Target, UPF0235 protein CMH53_03495 from Myxococcales bacterium: MDLNDQWACVRPSAEGVVVSIRLQPNARRSGVKGFWQQSIRIAVGAPPIEGRANTALLSWLSTQLDVPKNEIRWVRGQHSRDKRLWLPISQRVFIERIRSLLGS
Starting binder, a 117-residue nanobody: DVQLVESGGGVVQPGGSLRLSCVASGYTSFFILMGWYRQAPGKEREKVAHIVTATRINYADSAKGRFTISRDESKNTVYLQMNSLRPEDTAAYYCRAHDAEDDVYYWGQGTLVTVSS

Folding the sequences together gives this model.
Amino acid sequence: MDLNDQWACVRPSAEGVVVSIRLQPNARRSGVKGFWQQSIRIAVGAPPIEGRANTALLSWLSTQLDVPKNEIRWVRGQHSRDKRLWLPISQRVFIERIRSLLGS
Amino acid sequence: DVQLVESGGGVVQPGGSLRLSCVASGYTSFFILMGWYRQAPGKEREKVAHIVTATRINYADSAKGRFTISRDESKNTVYLQMNSLRPEDTAAYYCRAHDAEDDVYYWGQGTLVTVSS
């Protein structure tokens, strides 16, 4: 898998980025689990009960990317494990932060 | 079949005020960025303001201090409150919306603002 295919999960849009996420609930630890198709896989500790996994995902992203939670916007997939979110950061910043998490 | 419909244009005296509205319909995703542009006769279309969130707003220098952009996200509507209007504000005003899902921009048909004595 080359680097360009790997980062297909994030694209610049509307002075931020749109990120495609495959959510994995019920994990022992929250974190980035790799890439799958054109999405980044993110695990959260919360159960897949309506709203709880979504809340955990937004909180985790807010902390890891240093973005206020109320500035993260749903684009698609609020009721699906295949999520698209908009974040007010650059593509470069997103990639740097995720690489750091994967390297740790 | 996304449609943007502007309203609120008209004729006002210098120093007057107008409030423009733009209602979006026919969309499948939430617009992340909305804004106002204007075009005076014989001039290029220029940005007046855009808004992503209440804390992520950008104004052109000509609008700063006189115009206020806001939006009602529940109605997918964007507003432009224009105060202290001047003759040079005379233009057709256009609403623009960005569909982040498809990375496509949509334009309204425009509403005319005329500032004259």

Every effect on binding described here comes from a computed interface score on modelled structures, not from an experiment. Residues are numbered sequentially along each chain, so the nanobody numbers do not follow an antibody scheme.

The modelled site on the target is mostly strand, with neighboring loops and one helix. It is rich in positive charge: R11, R73, R76 and R84 all lie on strands. Between and beside them are less polar surfaces, chiefly A14 in a loop and W86 on a strand, with P88 in another loop. Two acids, E15 in a loop and E71 in a helix, complete the picture.

The starting nanobody meets this surface with all three CDRs. In CDR1, I32 contacts A14 and W86, while L33 contacts A14 and E15. In CDR2, H50 hydrogen-bonds to E15, V52 lies against W86, T53 touches R73, and R56 pairs with E71 and contacts P88. The framework residue E73 forms a salt bridge with target R73. In CDR3, H98 sits against S13 and A14, the backbones of A100 and E101 hydrogen-bond to R11, and the E101 side chain pairs with R76 and R84. This design is the first parent.

The first variant carries A100V, in the middle of CDR3. It is superior to the parent by the score and becomes the new parent. A100 offers little beyond its backbone hydrogen bond to R11. V100 keeps that bond and adds contacts with target S13, V18 and V75. The larger nonpolar side chain probably helps by covering more of this surface.

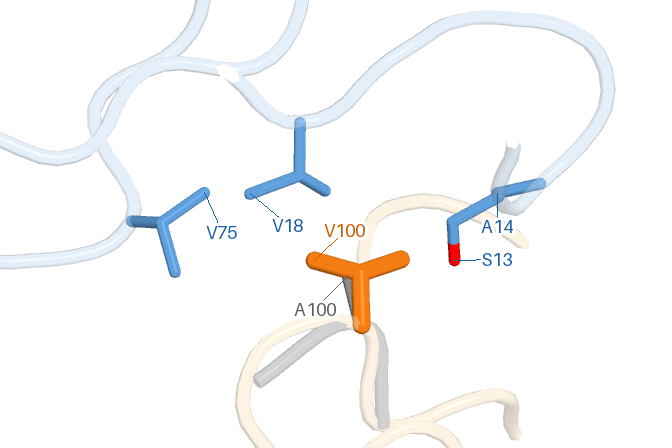
A100V, with the old side chain in gray, the new one in orange and target residues S13, A14, V18 and V75 in blue. Here and below, any dashes link polar atoms that lie close in one sampled model; the text counts only contacts that most of the models share.

Next comes L33M in CDR1, tested on the V100 parent. Its predicted binding is essentially unchanged, and the parent stays. L33 rests on A14; M33 does the same and also reaches E15. Both side chains are nonpolar and similar in size, which may be why the exchange is neutral.

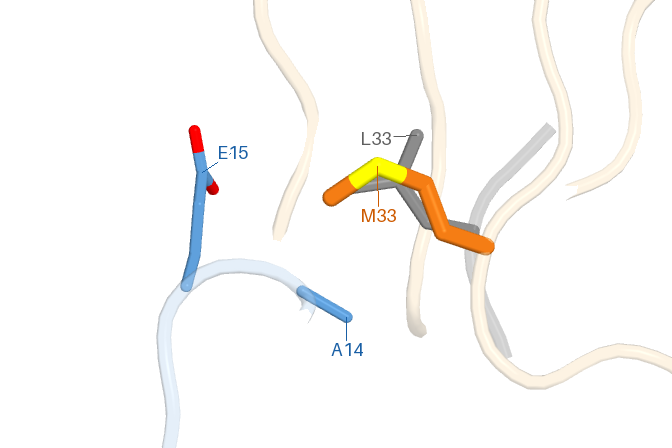
L33M beside target residues A14 and E15.

A triple variant combines T53E in CDR2 with E101G and D103P in CDR3. It is computed to be highly unfavorable, and the parent is retained. In the parent, E101 pairs with R76, touches V75 and hydrogen-bonds to R11 through its backbone, while T53 and D103 make only marginal contacts. The variant's complex is not modelled with confidence, so its new contacts cannot be read. Losing the acid at 101 plausibly hurts beside so many arginines, but the three mutations are not separated.

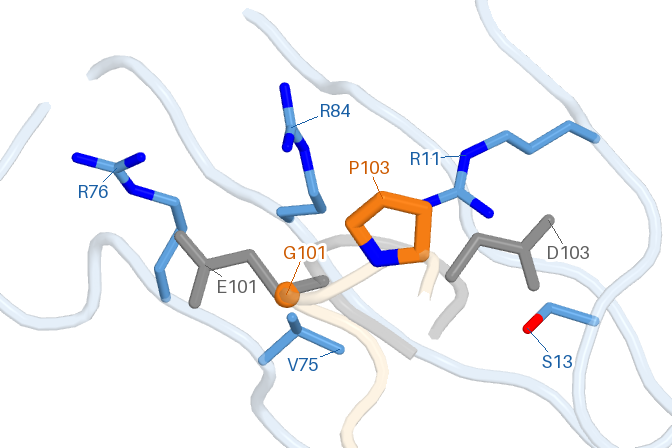
E101G and D103P laid onto the earlier design's pose, near target residues R11, S13, V75, R76 and R84.

Another triple variant joins V52M and T55R in CDR2 to V100Y in CDR3. By the score it is far inferior, so the parent does not change. V52 lies against W86, T55 only grazes E71, and V100 contacts S13, V18 and V75. Once more the model gives no trustworthy placement for the variant. Tyrosine is much bulkier than valine and may not fit at position 100, though either CDR2 mutation could also contribute.

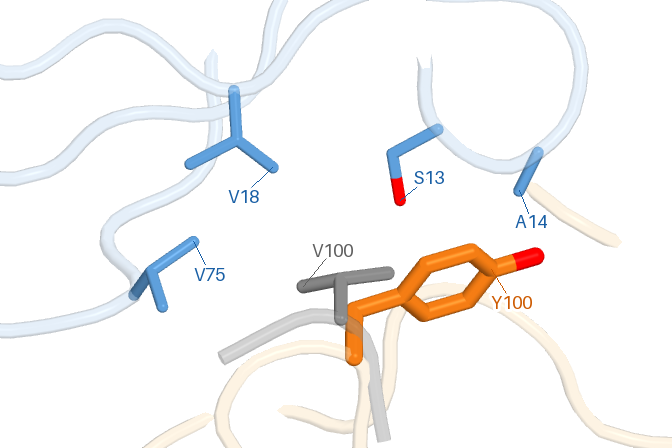
V100Y near target residues S13, A14, V18 and V75.

F30Y, in CDR1, is a single mutation. The score hardly moves, and the parent is kept. F30 has only a marginal contact with R73, and Y30 has an equally marginal one with V75; nearby, I32 gains contact with V75. One aromatic ring replaces another at the edge of the interface, so a small effect is unsurprising.

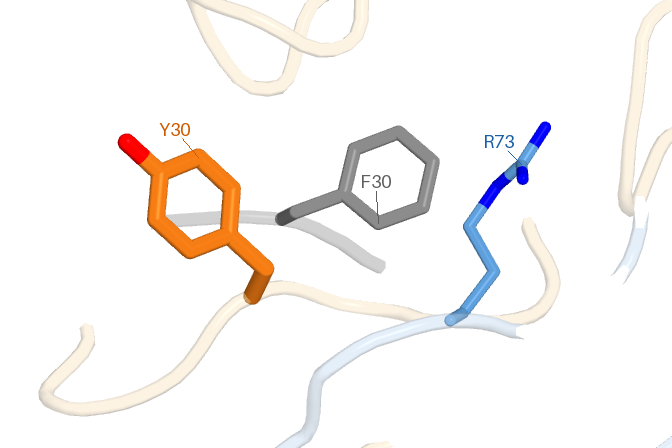
F30Y near target residue R73.

Three mutations then arrive together: F30S in CDR1, V52I in CDR2 and E101D in CDR3. The combination is predicted to stabilize the complex relative to the parent, and all three are carried forward. S30 forms a backbone-to-backbone hydrogen bond with V75. I52 keeps the contact with W86 and adds E15. D101 retains the backbone bond to R11 and the salt bridge with R76, and now also pairs with R84. I32 shifts from R73 to V75. The extra acid-arginine pairing is a reasonable explanation, but the gain belongs to the set, not to any one member.

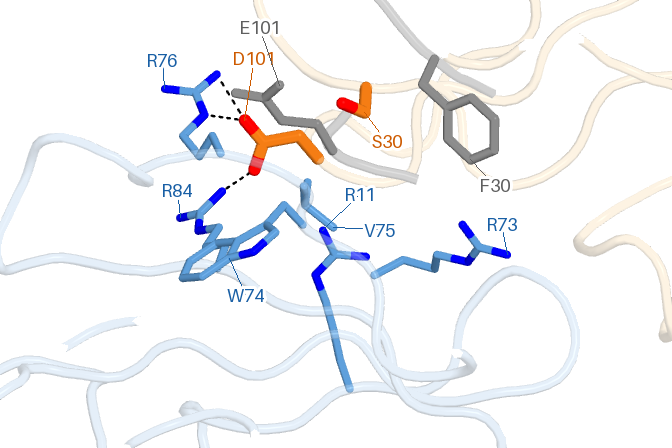
E101D and F30S near target residues R11, R73, W74, V75, R76 and R84.

H98L, at the start of the CDR3 contact region, is made on that new parent. Predicted binding is stronger, and L98 is carried forward. Histidine and leucine both sit against A14, but leucine is nonpolar and probably suits that alanine better. Other contacts change too: D103 gains a salt bridge with R11 and a hydrogen bond to S13, and I32 touches R73 again instead of V75. The mutation is isolated, though its direct and indirect effects are not.

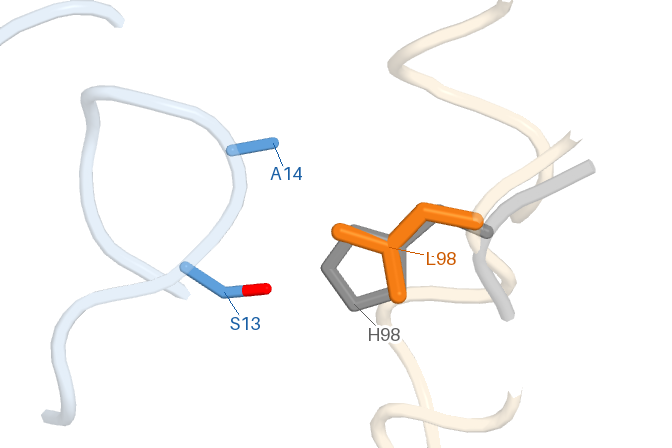
H98L beside target residues S13 and A14.

S30Y returns an aromatic residue to CDR1 position 30. This variant is inferior by the score, and S30 remains in the parent. S30 contacts V75, whereas Y30 moves to R73. The small serine may simply fit this stretch better than a bulky ring.

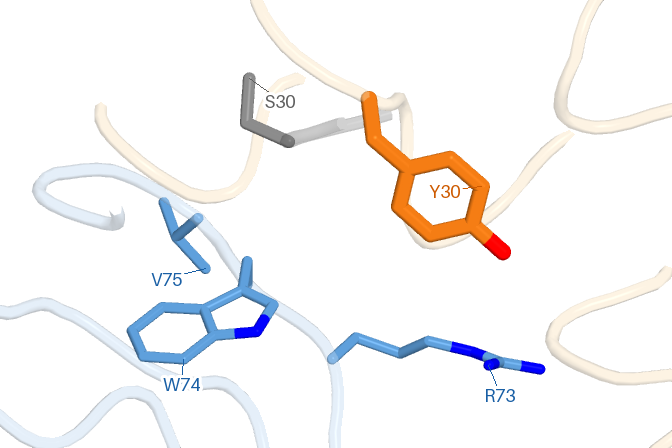
S30Y near target residues R73, W74 and V75.

One position earlier in CDR1, S29W is computed to be neutral, leaving the parent in place. The S29 side chain hydrogen-bonds to the backbone of W74. W29 gives up that bond for marginal contacts with W74, V75 and Q78. Its larger surface may roughly offset the lost polar contact.

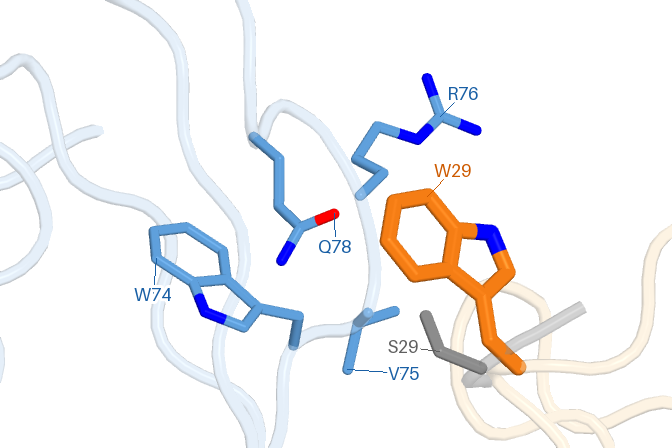
S29W near target residues W74, V75, R76 and Q78.

V100I extends the CDR3 valine by one carbon. Predicted binding is weaker, and V100 stays. I100 keeps every contact of V100, including the backbone hydrogen bond to R11, and even adds W86. However, I32 loses its contact with A14. The extra bulk may cost more by disturbing its neighbors than it earns at W86.

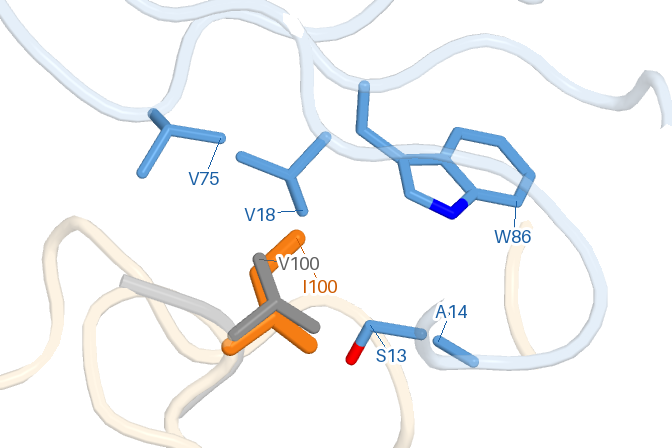
V100I near target residues S13, A14, V18, V75 and W86.

The next variant combines S29W and S30L in CDR1 with H50N in CDR2. It is predicted to destabilize the complex strongly, and the parent is unchanged. W29 now contacts V75 and R76, while L30 makes only a marginal contact with R73. N50 loses the hydrogen bond that H50 makes to E15. I32 also lets go of A14, and I52 of E15. S29W alone is neutral, so the damage more likely comes from the other two mutations or from the combination; the loss of the polar contact at E15 is one plausible part.

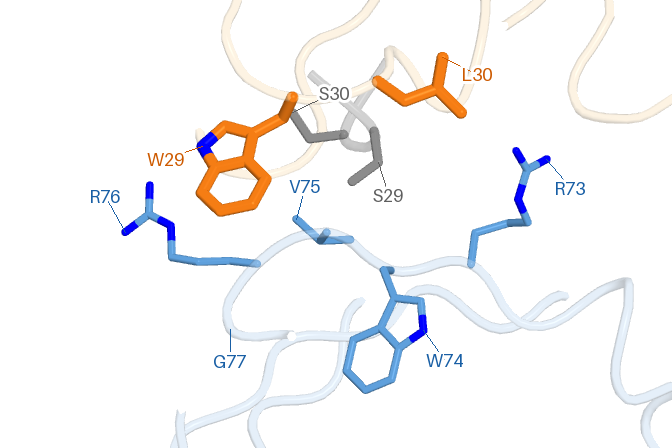
S29W and S30L near target residues R73, W74, V75, R76 and G77.

S29N tries a polar replacement at the same CDR1 position. The score is about level with that of the parent, which stands. N29 loses the side-chain hydrogen bond to the W74 backbone and only grazes W74, V75 and Q78. As with tryptophan, giving up that bond has little computed cost, perhaps because it lies at the margin of the interface.

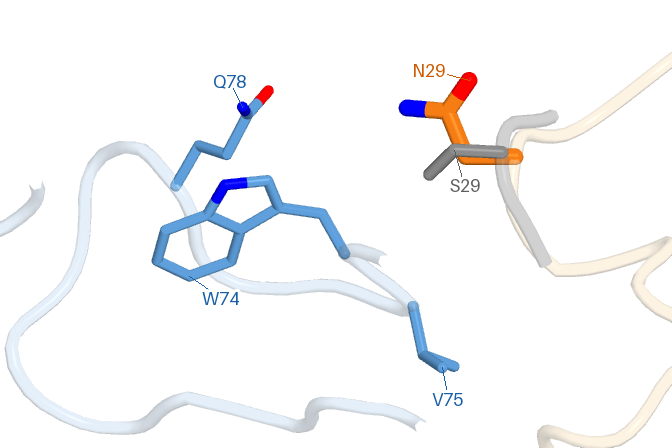
S29N near target residues W74, V75 and Q78.

S30L in CDR1 is combined with L98Y and V100S in CDR3. The resulting variant is far inferior by the score, and the parent is kept. L30 holds its contact with V75 and adds a backbone-to-backbone hydrogen bond there. In CDR3, Y98 barely meets S13 and A14. S100 keeps its backbone bond to R11 but drops S13, V18 and V75, and D101 loses its own backbone bond to R11 and its contact with V75. Replacing nonpolar V100 with small, polar serine is a likely contributor, but not a proven sole cause.

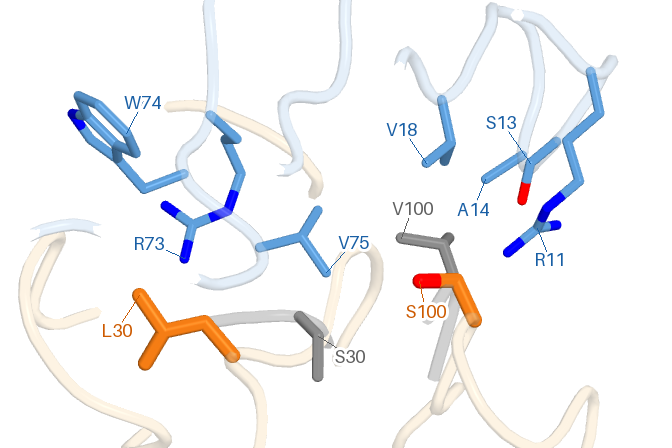
V100S and S30L near target residues R11, S13, A14, V18, R73, W74 and V75.

L33V shortens a CDR1 side chain. It is computed to be unfavorable, so L33 remains. Both residues contact A14, and the listed contacts show no other difference. Valine is smaller, so it may cover less of the alanine surface.

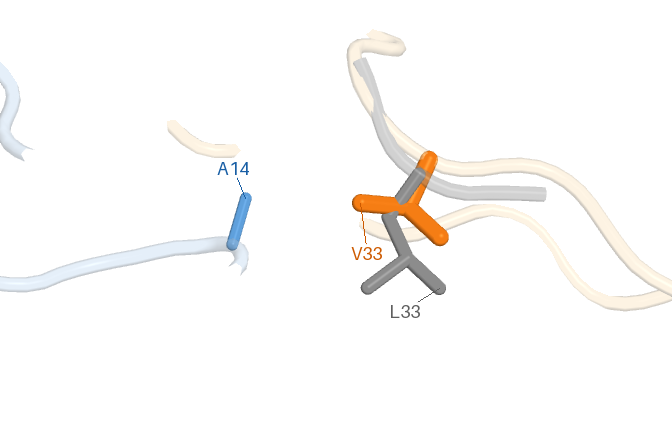
L33V beside target residue A14.

T55V in CDR2 is tested with V100I and D103K in CDR3. Predicted binding is weaker than the parent's, which is retained. V55 loses a marginal contact with E71, and I100 again adds W86. K103 replaces an acid that pairs with R11 and hydrogen-bonds to S13, putting like charge close to that arginine. L98 also loses A14. Charge repulsion is a plausible penalty, but V100I is unfavorable by itself, so the share due to D103K is unknown.

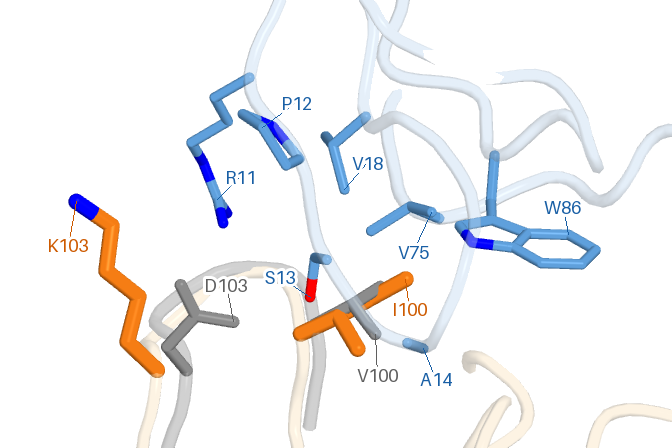
V100I and D103K near target residues R11, P12, S13, A14, V18, V75 and W86.

S30Y and I32L in CDR1 are joined by V100A in CDR3. By the score this variant is far inferior, and the parent holds. Y30 contacts W74 and V75 and hydrogen-bonds to Q78, while L32 keeps the contacts of I32 with A14, R73 and W86. A100 retains the backbone bond to R11 and the V75 contact but loses S13 and V18. L98 also leaves A14, and D103 loses its bond to S13. The smaller side chain at 100 probably contributes, alongside S30Y, which is unfavorable alone.

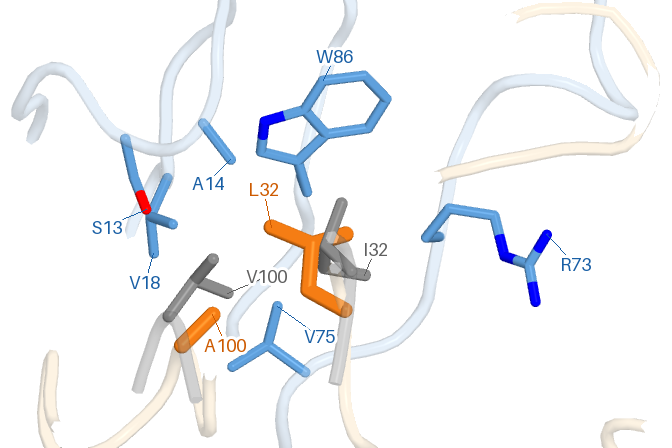
V100A and I32L near target residues S13, A14, V18, R73, V75 and W86.

A related variant carries S30F in CDR1, T55S in CDR2 and V100A in CDR3. It is predicted to be strongly destabilizing, and no mutation is adopted. F30 touches W74 and V75 only marginally. S55 gains a hydrogen bond to E71, yet this does not rescue the variant. A100 again loses S13 and V18, and D103 loses S13. Reduced nonpolar cover at 100 fits the result, without excluding a cost from F30.

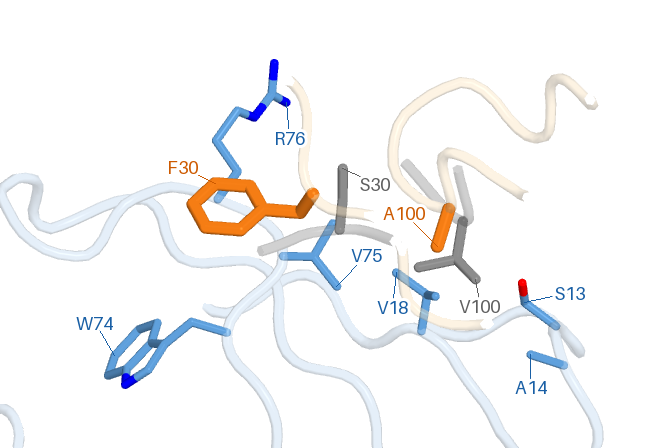
V100A and S30F near target residues S13, A14, V18, W74, V75 and R76.

I32W in CDR1, I52W in CDR2 and D101E in CDR3 are introduced together. The variant is computed to be highly unfavorable, leaving the parent as it was. W32 loses all steady contact with the target, and F31 moves onto R73 and W86. W52 gains contacts with A14 and R73, while H50 loses E15. E101 keeps its pairing with R76 and R84 but not its backbone bond to R84. Tryptophan may be too large for position 32, although the mutations are not resolved individually.

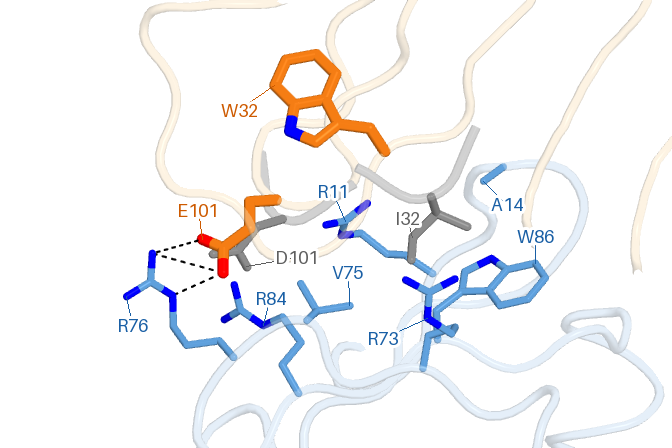
D101E and I32W near target residues R11, A14, R73, V75, R76, R84 and W86.

V100A, D101E and V104R all fall in CDR3. Together they are inferior to the parent by the score, and none is kept. A100 loses S13 and V18. E101 still pairs with R76 but no longer with R84, and it loses V75. Neither V104 nor R104 makes steady contact with the target. Less nonpolar cover and weaker charge pairing offer a plausible joint explanation.

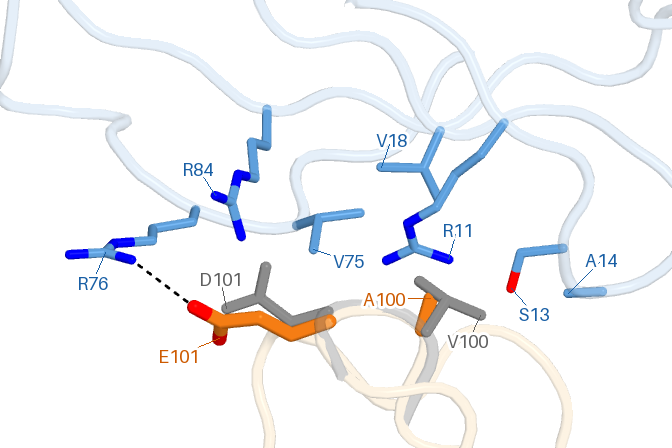
D101E and V100A near target residues R11, S13, A14, V18, V75, R76 and R84.

The best design by the score is therefore the parent completed by H98L. It differs from the start by F30S, V52I, H98L, A100V and E101D, and its predicted binding is far stronger than that of the starting nanobody.
Best design: DVQLVESGGGVVQPGGSLRLSCVASGYTSSFILMGWYRQAPGKEREKVAHIITATRINYADSAKGRFTISRDESKNTVYLQMNSLRPEDTAAYYCRALDVDDDVYYWGQGTLVTVSS

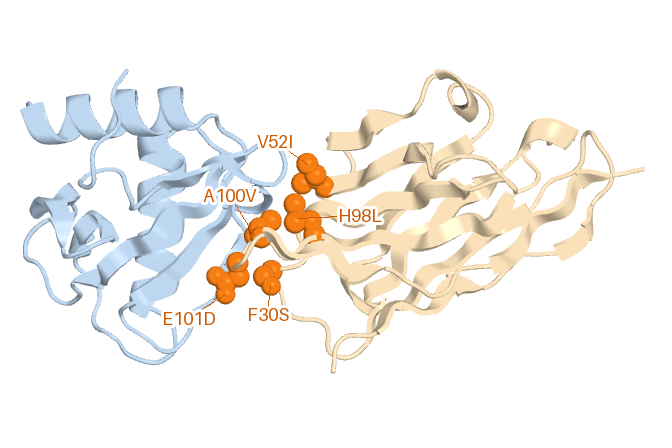
The whole complex, with the target in pale blue, the binder in pale orange and the side chains that differ from the start as orange spheres.

For this target, the predictions favor a binder that sets acids against the arginines and compact nonpolar side chains against the surfaces between them. In CDR3, position 100 is the clearest case: valine beats alanine in the starting background and isoleucine in the later one, while the variants with serine or tyrosine there all fare badly in combination. Position 101 calls for an acid facing R76 and R84. Aspartate is present in the best design, but its advantage over glutamate is never isolated. An acid at 103 can pair with R11, and lysine there is best avoided on charge grounds, with its own cost still unmeasured. Leucine is favored over histidine at 98, against A14.

In CDR1, position 33 wants a nonpolar side chain of leucine or methionine size; valine is computed to be worse. Isoleucine at 32 serves A14, R73 and W86, and tryptophan there is a risk. Serine at 30 is favored over tyrosine in the later background, whereas position 29 tolerates serine, asparagine or tryptophan. In CDR2, H50 contacts E15, I52 covers E15 and W86, and R56 pairs with E71. These are sensible features to keep, although no single mutation tests them. The broader caution is that added bulk or an added contact does not guarantee stronger predicted binding.